A binder for this site has a mixed chemical problem to solve. The target, a polymerase nucleotidyl transferase domain-containing protein from Pseudomonadota, sets greasy leucines beside charged side chains and glycine-rich stretches of backbone. Nonpolar surface is best shielded from water, while any polar group that gets buried along the way needs a new hydrogen-bonding partner.

The target sequence is: MRAEQSIWFAAFRSELEAWAFRSPLVNGLLIVGSYGRGVPRPDSDIDVMIISQRPEELLTRNDWLELFGHPERIMQETWGVVQSLRVQYLRGPEVEFTVGSPQWVALPLDDGTRKVLQGGALLIYDGLGGAVLKALTASQVSPA

The starting binder, a nanobody, is: EVQLVESGGGLVQAGGSLRLSCVASGITYRFGVRAWYRQPPGNERDWVATIFRSLTEYADSVKGRFTVSRDNAKNTLYLQMNSLEPEDTATYYCWDFHRRIWGQGTLVTVSS

The predicted pose of the binder on its target:
């Protein structure tokens, strides 16, 4: 990871954490993908999984995207029961914010959820009484 | 370099107690999820306990007997094991969910 990339990510992670603790719309938050594994390439996107009891309300309010920088481009995508906002930040990386309901972490884990969590995750916030932590634990496969 | 080192294992009589430690080095983000696993002789690694901040989870087989805790200033994870049974005999490993690394393990033997 380049020094500028690492500095941007550290500030981003700190702001995500602060936002998650203060926002009633954020009930769980993880960084997944290559950043969730701690091995991003210089051109890696940041992948964020947000769990919200009111995902539509979070998705229709774009004001929180500005907490992390200046969005140059925002694109919304739908993936079954989850939706994502793909954001290119000015002088920053592309960030994909995926938003789902608490059902995304319900046990027994959906195969899609298991694959995402097994791929590596940095848990930032669990506001569901440990349900996100329990899902992350259940996703573990013993590494060789 | 990132490293986890377990200690505190040994031989103990059934009904006894032990406290395991896992010291992390080279991990700069100290608030991530950590866990204890154990590998009984000739068996697969089994999950024991997980901790994130103040949240804890335990395998049913150890609930009420084992307590996981952490000291973030020392970057150290603990496992207090009480009322030990022969079935608790295993090599105990700590695991860091972010860096996806294991320690080398510490052996706990519980004799009847």
């Amino acid at each position: 990871m380049r020094a500028e990339q690492s500095i941007w990510f550290a500030a981003f992670r700190s702001e995500l954490e602060a936002w998650a603790f203060r926002s009633p719309l954020v009930n769980g938050l993880l960084i997944v993908g290559s950043y969730g594994r701690g091995v991003p390439r210089p051109d890696s996107d940041i992948d964020v999984m947000i769990i919200s009891q009111r995902p539509e309300e979070l998705l229709t309010r774009n004001d929180w995207l500005e907490l992390f920088g200046h969005p140059e481009r925002i694109m919304q995508e739908t993936w079954g029961v989850v939706q994502s906002l793909r954001v290119q930040y000015l002088r920053g990386p592309e960030v994909e914010f995926t938003v789902g309901s608490p059902q995304w972490v319900a046990l027994p884990l959906d195969d899609g959820t298991r694959k995402v969590l097994q791929g590596g995750a940095l848990l930032i916030y669990d506001g569901l009484g440990g349900a996100v932590l329990k899902a992350l634990t259940a996703s573990q496969v013993s590494p060789a | 370099e990132v490293q986890l080192v377990e200690s505190g294992g040994g031989l103990v009589q059934a009904g006894g107690s032990l406290r395991l430690s896992c010291v992390a080095s080279g991990i700069t983000y100290r608030f991530g999820v950590r866990a204890w696993y154990r590998q009984p002789p000739g068996n697969e690694r089994d999950w024991v306990a997980t901790i994130f901040r103040s949240l804890t989870e335990y395998a049913d087989s150890v609930k009420g007997r084992f307590t996981v805790s952490r000291d973030n200033a020392k970057n150290t994870l603990y496992l207090q094991m009480n009322s030990l049974e022969p079935e608790d005999t295993a090599t105990y490993y700590c695991w860091d969910f972010h860096r996806r690394i294991w320690g080398q393990g510490t052996l706990v033997t519980v004799s009847s």

All structures and binding changes here come from prediction, with nothing measured. Numbering runs sequentially along each chain, with no antibody scheme applied. A script picks the swaps, always in the binder, and each candidate is compared with the baseline, the best design so far.

## Candidate 1: position 31

The first swap, p.Phe31His, is in the binding loop CDR1, where Phe31 has no lasting contact with the target. Predicted binding is essentially unchanged. His31 finds no partner either, so the polarity of this ring probably matters little. The starting design remains the baseline.

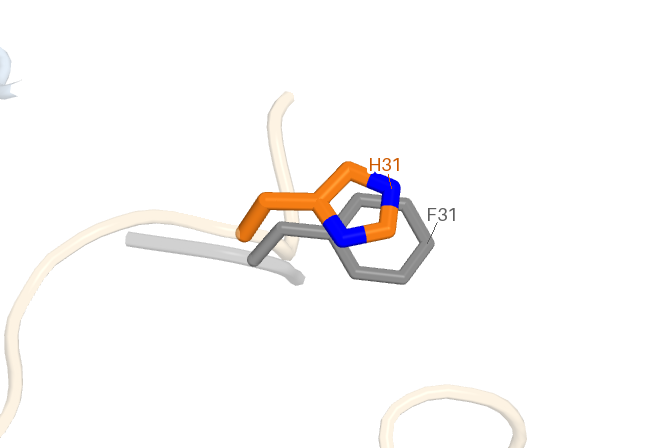
The p.Phe31His swap, with the old side chain gray and the new one orange; target residues are blue in these close-ups, though none is near enough to appear here. The close-ups each come from a single predicted structure, whose polar contacts are dashed; a bond that most other predictions lack is treated as absent in the text.

## Candidate 2: positions 52 and 97

This candidate pairs p.Phe52Leu in CDR2 with p.Phe97Tyr in CDR3. Phe52 lies along the target's strand from Leu123 to Asp126 and reaches Leu133, while Phe97 rests on the target's helix at Leu136, Thr137 and Gln140.

Predicted affinity is far lower, and the model cannot place the binder reliably. Leucine may cover too little of the strand, or tyrosine's hydroxyl may fit poorly, but the pair cannot be separated. Neither is kept.

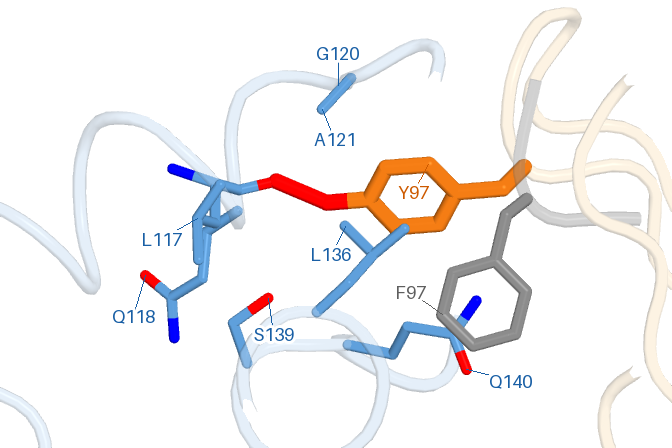
The p.Phe97Tyr swap among target residues including Ala121, Leu136 and Gln140.

## Candidate 3: position 52

On its own, p.Phe52Ser replaces the ring that spans the target's strand and Leu133. The swap is computed to be strongly unfavorable, with no dependable binding geometry. A small polar serine presumably leaves uncovered the nonpolar patch around the target's Leu123 and Leu133. Phe52 stays.

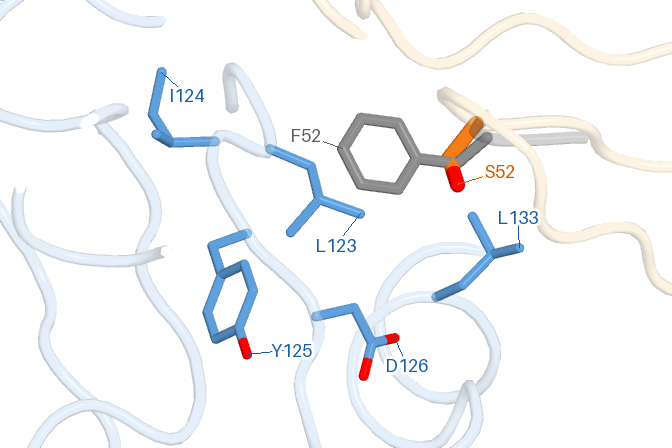
The p.Phe52Ser swap beside the target's Leu123 to Asp126 and Leu133.

## Candidate 4: position 100

In CDR3, p.Arg100Tyr changes a residue that only grazes the target's Gln118, Gly119 and Gly120. Predicted binding is sharply reduced, and the complex has no trustworthy arrangement. Such light contacts do not explain so large a loss, though a rigid ring might suit this turn less well than a flexible, charged chain. Arg100 is retained.

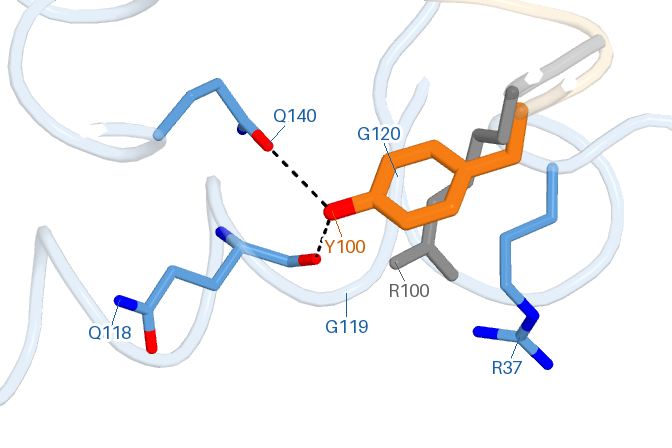
The p.Arg100Tyr swap near the target's Arg37, Gln118, Gly119 and Gly120.

## Candidate 5: position 32

With p.Gly32Ala, a methyl group is added to a CDR1 residue that has no regular contact with the target. Predicted affinity is higher. Ala32 makes no regular contact either, so the gain seems indirect: alanine allows fewer backbone shapes than glycine and may steady the loop. This candidate becomes the baseline.

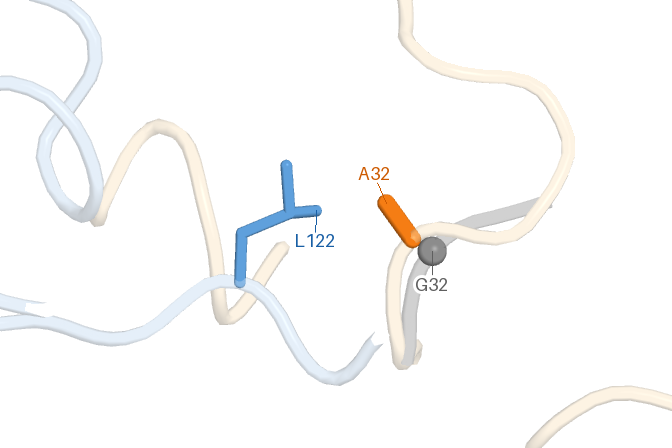
The p.Gly32Ala swap with the target's Leu122.

## Candidate 6: position 29

The swap p.Tyr29Phe removes the hydroxyl from a CDR1 ring that sits against the target's Arg13 and Leu122. The result is expected to be a much weaker binder.

Phe29 no longer holds on to the target, and the binder's Phe52 loses touch with the target's Tyr125 and Asp126. The hydroxyl may help seat the ring, although no hydrogen bond from it is evident in this baseline. Tyrosine stays.

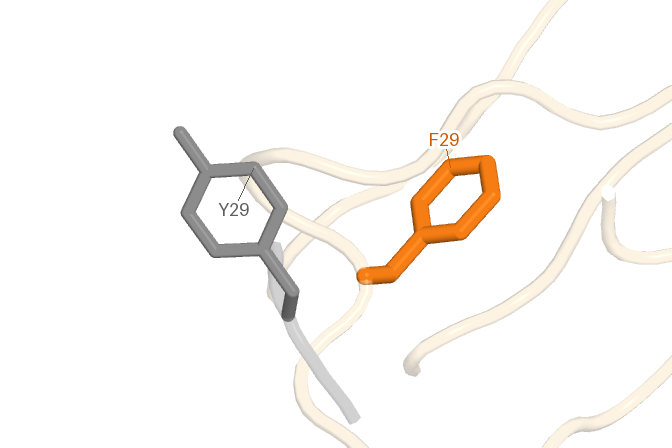
The p.Tyr29Phe swap, with the old binder laid onto the new pose and no target residue close enough to draw.

## Candidate 7: position 55

In CDR2, p.Leu55Lys puts a positive charge where leucine leans on the target's Asp126. The swap is expected to hurt badly, and the model settles on no convincing complex. A nearby acid does not guarantee a useful salt bridge. Lysine is costly to strip of water, and nonpolar packing may matter more here. Leu55 remains.

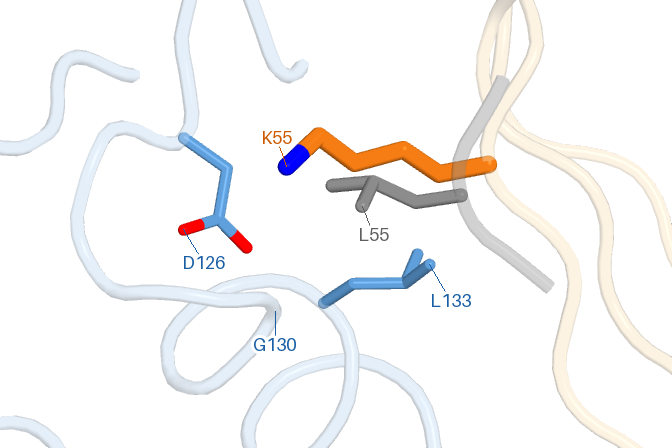
The p.Leu55Lys swap near the target's Asp126, Gly130 and Leu133.

## Candidate 8: position 33

The binder's Val33 nestles among the target's Leu123, Leu133 and Leu136, and p.Val33Leu lengthens it by a carbon. Predicted binding is greatly reduced.

Leu33 keeps the helix leucines but loses Leu123, and the binder's Phe52 comes away from the target's Asp126 and Leu133. A new salt bridge from the binder's Glu57 to the target's Lys134 does not compensate. The longer side chain probably props the surfaces apart, and it is dropped.

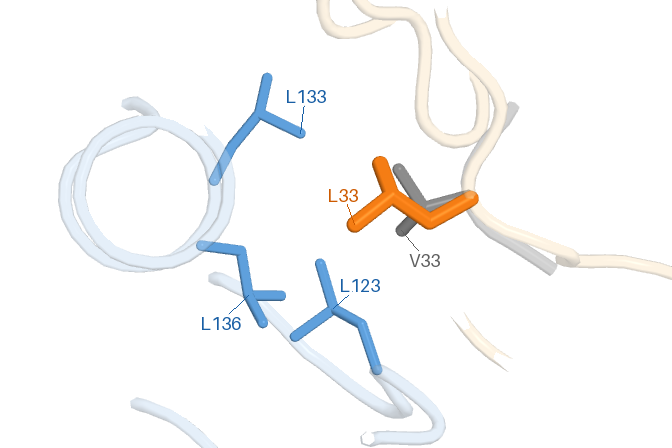
The p.Val33Leu swap among the target's Leu123, Leu133 and Leu136.

## Candidate 9: position 57

Next, p.Glu57Leu removes a CDR2 charge that lies against the target's Leu133 and Lys134. This is computed to be favorable.

Leu57 touches the same residues, while the binder's His98 gains contact with the target's Arg37, and its Arg100 with the target's Gly120. Lysine's stalk is hydrocarbon, so a leucine can plausibly pack against both it and Leu133 without the cost of partly burying a carboxylate. Leu57 joins Ala32 in the baseline.

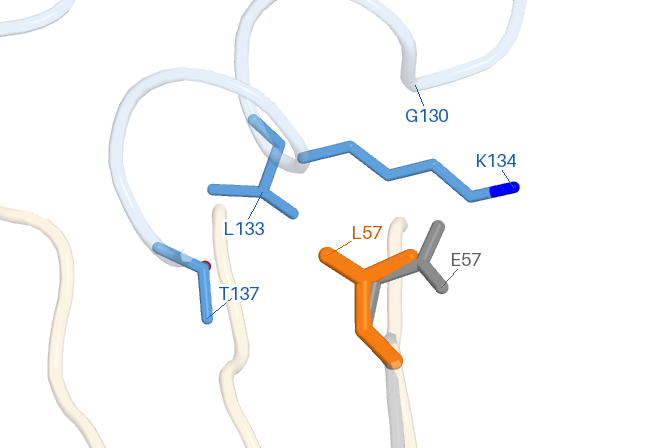
The p.Glu57Leu swap beside the target's Gly130, Leu133, Lys134 and Thr137.

## Candidate 10: position 55

The swap p.Leu55Ile moves the branch point of the side chain resting on the target's Asp126. Predicted affinity is about the same. Ile55 keeps that contact and also reaches the target's Gly130 and Leu133, so extra contacts need not bring a gain. The position appears to accept either nonpolar shape, and the baseline keeps leucine.

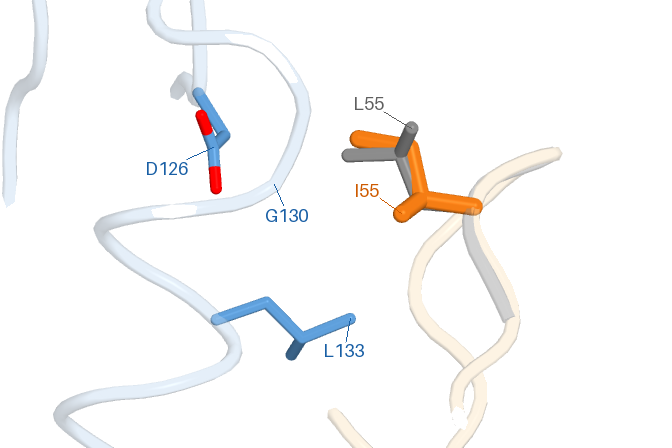
The p.Leu55Ile swap with the target's Asp126, Gly130 and Leu133.

## Candidate 11: positions 52 and 97

Here p.Phe52Thr accompanies p.Phe97Trp, changing the ring on the target's Leu123 strand and the ring on its Leu136 helix. Predicted binding is severely reduced, with no reliable placement of the binder. Threonine may fall short as serine does, and tryptophan may be too bulky, but neither is tested alone. Both phenylalanines stay.

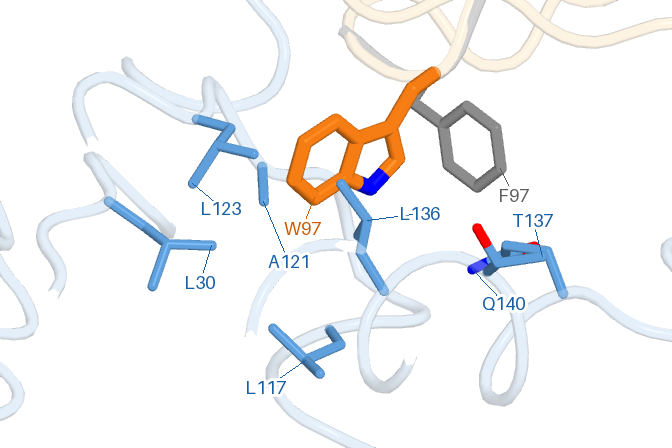
The p.Phe97Trp swap, with the variant laid onto the earlier design's pose, among target residues including Leu123, Leu136 and Gln140.

## Candidate 12: positions 31 and 98

This candidate combines p.Phe31His with p.His98Ser. Phe31 now just brushes the target's Glu17. His98, in CDR3, hydrogen-bonds to the backbone of the target's Gly36 and presses against Gly36, Arg37 and Leu122.

Predicted binding is greatly improved. His31 only skims the target's Leu123, while Ser98 keeps the Gly36 bond and adds a main-chain hydrogen bond with the target's Ala121. The binder's Tyr29 now reaches the target's Phe9 and Gly38 and bonds to the backbone of Tyr35.

A smaller residue at 98 may let both loops settle closer. His31 alone made little difference earlier, which points toward serine, but that was on another baseline and serine is not isolated. Both swaps are carried forward.

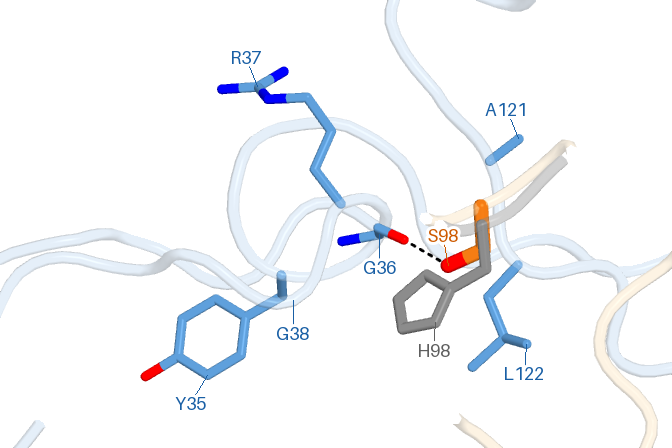
The p.His98Ser swap beside the target's Tyr35 to Gly38, Ala121 and Leu122.

## Candidate 13: position 97

The swap p.Phe97Ser removes the ring lying on the target's Leu136, Thr137 and Gln140, at a residue whose backbone bonds to the target's Ala121. Predicted affinity is much lower, and the binding geometry becomes uncertain. Serine could make the same main-chain bond, so the loss probably reflects the missing ring. Phe97 is retained.

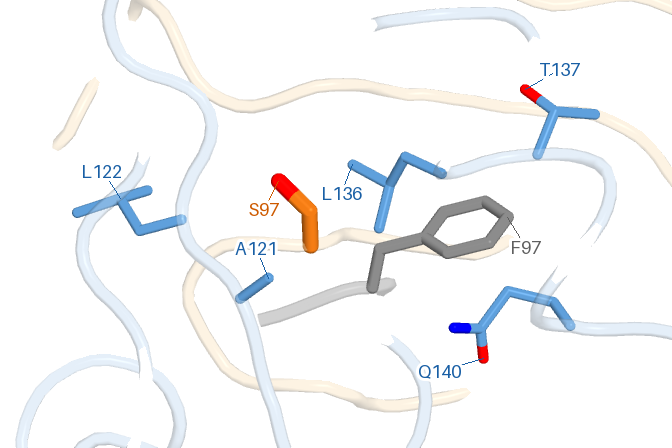
The p.Phe97Ser swap near the target's Ala121, Leu136, Thr137 and Gln140.

## Candidate 14: position 98

With p.Ser98Ile, a branched hydrocarbon replaces the serine bonded to the backbone of the target's Gly36 and Ala121. The swap is computed to be highly unfavorable.

Ile98 touches the target's Leu122 but makes neither bond, and the binder's Tyr29 loses the target's Phe9, Tyr35 and Gly38. The binder's Arg53 picks up the target's Phe21 and Ile124, which is not enough. Isoleucine has no side-chain hydrogen bond to offer and likely crowds the site, so serine stays.

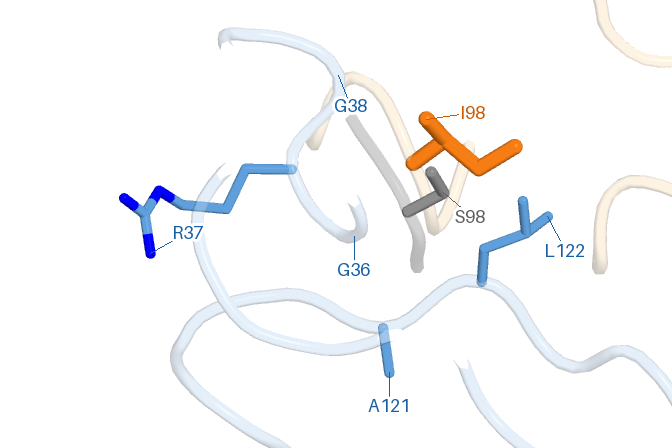
The p.Ser98Ile swap with the target's Gly36, Gly38, Ala121 and Leu122.

## Candidate 15: positions 33 and 95

In this pair, p.Val33Phe enlarges the residue among the target's Leu123, Leu133 and Leu136, and p.Trp95Pro replaces a CDR3 residue touching the target's Gln140. The candidate is expected to be a far weaker binder.

Phe33 extends to the target's Thr137 and Gln140, but Pro95 makes no lasting contact, and the binder's Tyr29 loses the target's Phe9, Arg13 and Tyr35. Bulk at 33 could shift the binder, or proline could distort the base of CDR3. Neither swap is kept.

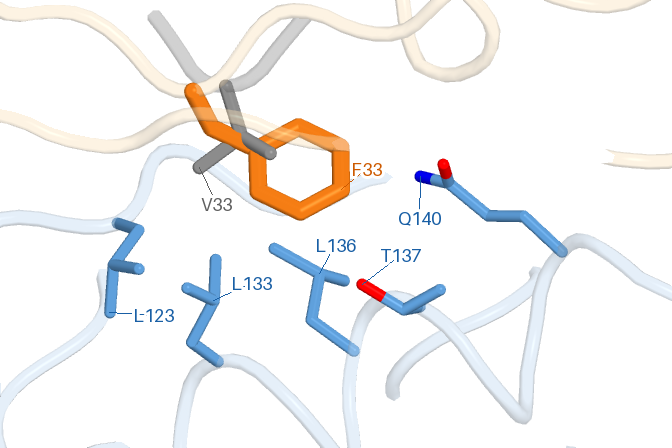
The p.Val33Phe swap among the target's Leu123, Leu133, Leu136, Thr137 and Gln140.

## Candidate 16: position 30

The CDR1 swap p.Arg30Lys alters a residue whose backbone hydrogen-bonds to the target's Arg13. Predicted binding is roughly unchanged. Lys30 loses that bond, while the binder's Arg45 gains one to the target's Ser142 and its Arg53 meets the target's Phe21. The original bond may be minor, or the gains may offset it. The baseline keeps arginine.

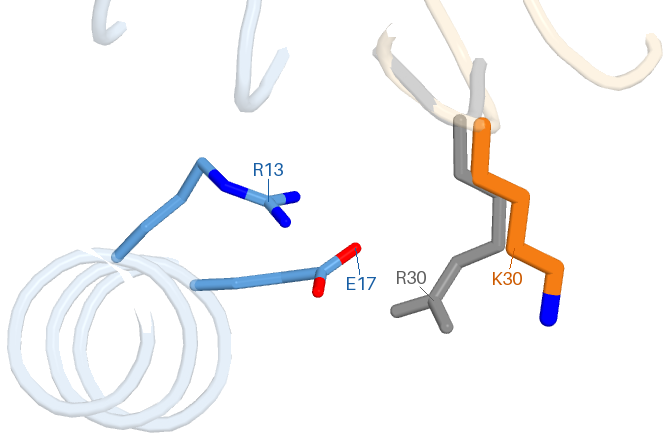
The p.Arg30Lys swap near the target's Arg13 and Glu17.

## Candidate 17: positions 95 and 98

Together, p.Trp95Asn and p.Ser98Phe change the CDR3 residues that touch the target's Gln140 and bond to its Gly36 and Ala121. They are expected to hurt considerably.

Asn95 loses contact, and Phe98 lies on the target's Gly36, Gly38 and Leu122 without serine's bonds. The binder's Tyr29 again gives up Phe9, Tyr35 and Gly38 on the target, and its Arg100 comes near the target's like-charged Arg37. The resemblance to Ile98 suggests crowding, though losing tryptophan may contribute. The baseline stands.

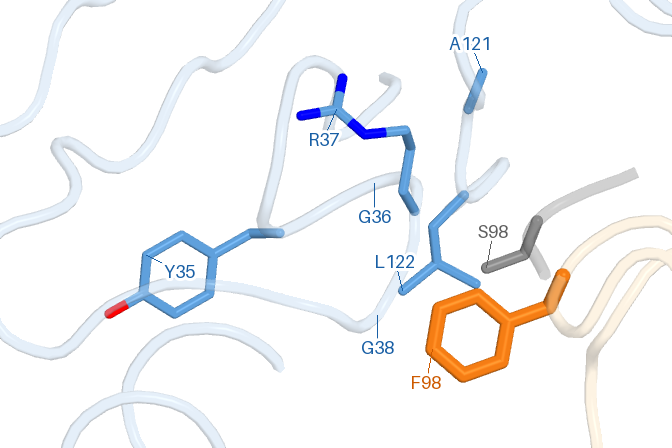
The p.Ser98Phe swap beside the target's Tyr35 to Gly38, Ala121 and Leu122.

## Candidate 18: position 29

The swap p.Tyr29Ala trims a side chain that now contacts the target's Phe9, Arg13, Gly38 and Leu122 and bonds to the backbone of Tyr35. Predicted affinity is lower.

Ala29 reaches none of these, and the binder's Phe52 slips from the target's Ile124 and Tyr125. As with Phe29, the effect spreads to CDR2, suggesting that tyrosine helps orient the whole binder. The milder loss here comes on a different baseline, so it does not rank alanine above phenylalanine. Tyr29 stays.

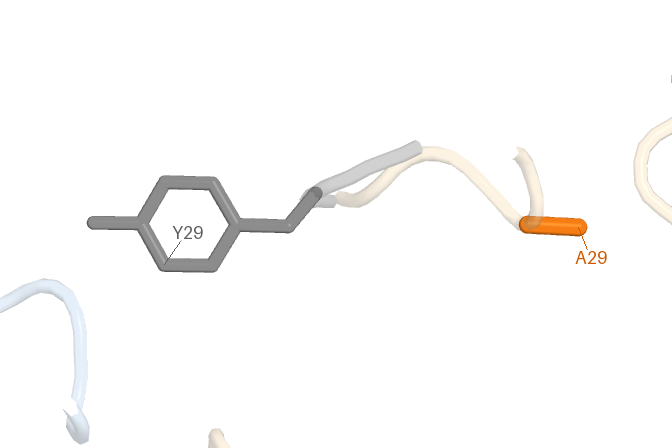
The p.Tyr29Ala swap, with the old binder laid onto the new pose and no target residue near enough to show.

## What the target wants

The best design is candidate 12, carrying p.Phe31His, p.Gly32Ala, p.Glu57Leu and p.His98Ser. Its interface is modelled with confidence, and its predicted binding is greatly improved over the start.

Its sequence is: EVQLVESGGGLVQAGGSLRLSCVASGITYRHAVRAWYRQPPGNERDWVATIFRSLTLYADSVKGRFTVSRDNAKNTLYLQMNSLEPEDTATYYCWDFSRRIWGQGTLVTVSS

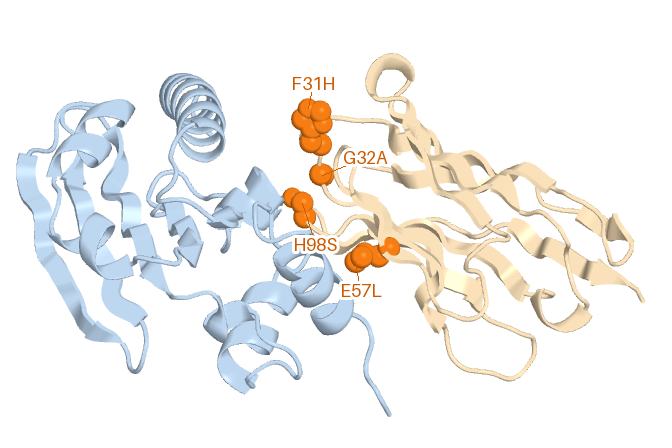
The whole final complex, with the target pale blue, the binder pale orange and the side chains that differ from the start as orange spheres.

The predictions favor a closely fitted nonpolar core in the binder: Phe52 on the target's strand, Phe97 on its helix, and a compact Val33 among its leucines. Beside that core, they prefer leucine or isoleucine at 55 and leucine over glutamate at 57, even though both positions neighbor charged target residues.

Along the target's exposed backbone, they favor hydrogen-bonding residues, with Tyr29 reaching the target's Tyr35, a small Ser98 meeting its Gly36 and Ala121, and Arg100 beside its Gln118. Alanine is preferred to glycine at 32, while positions 30 and 31 tolerate the swaps tried. Trp95 is changed only in pairs, so its own contribution remains open.

The models argue against shrinking either core phenylalanine, enlarging Val33, placing lysine at 55 or tyrosine at 100, removing the hydroxyl of Tyr29, and filling position 98 with a bulky nonpolar side chain.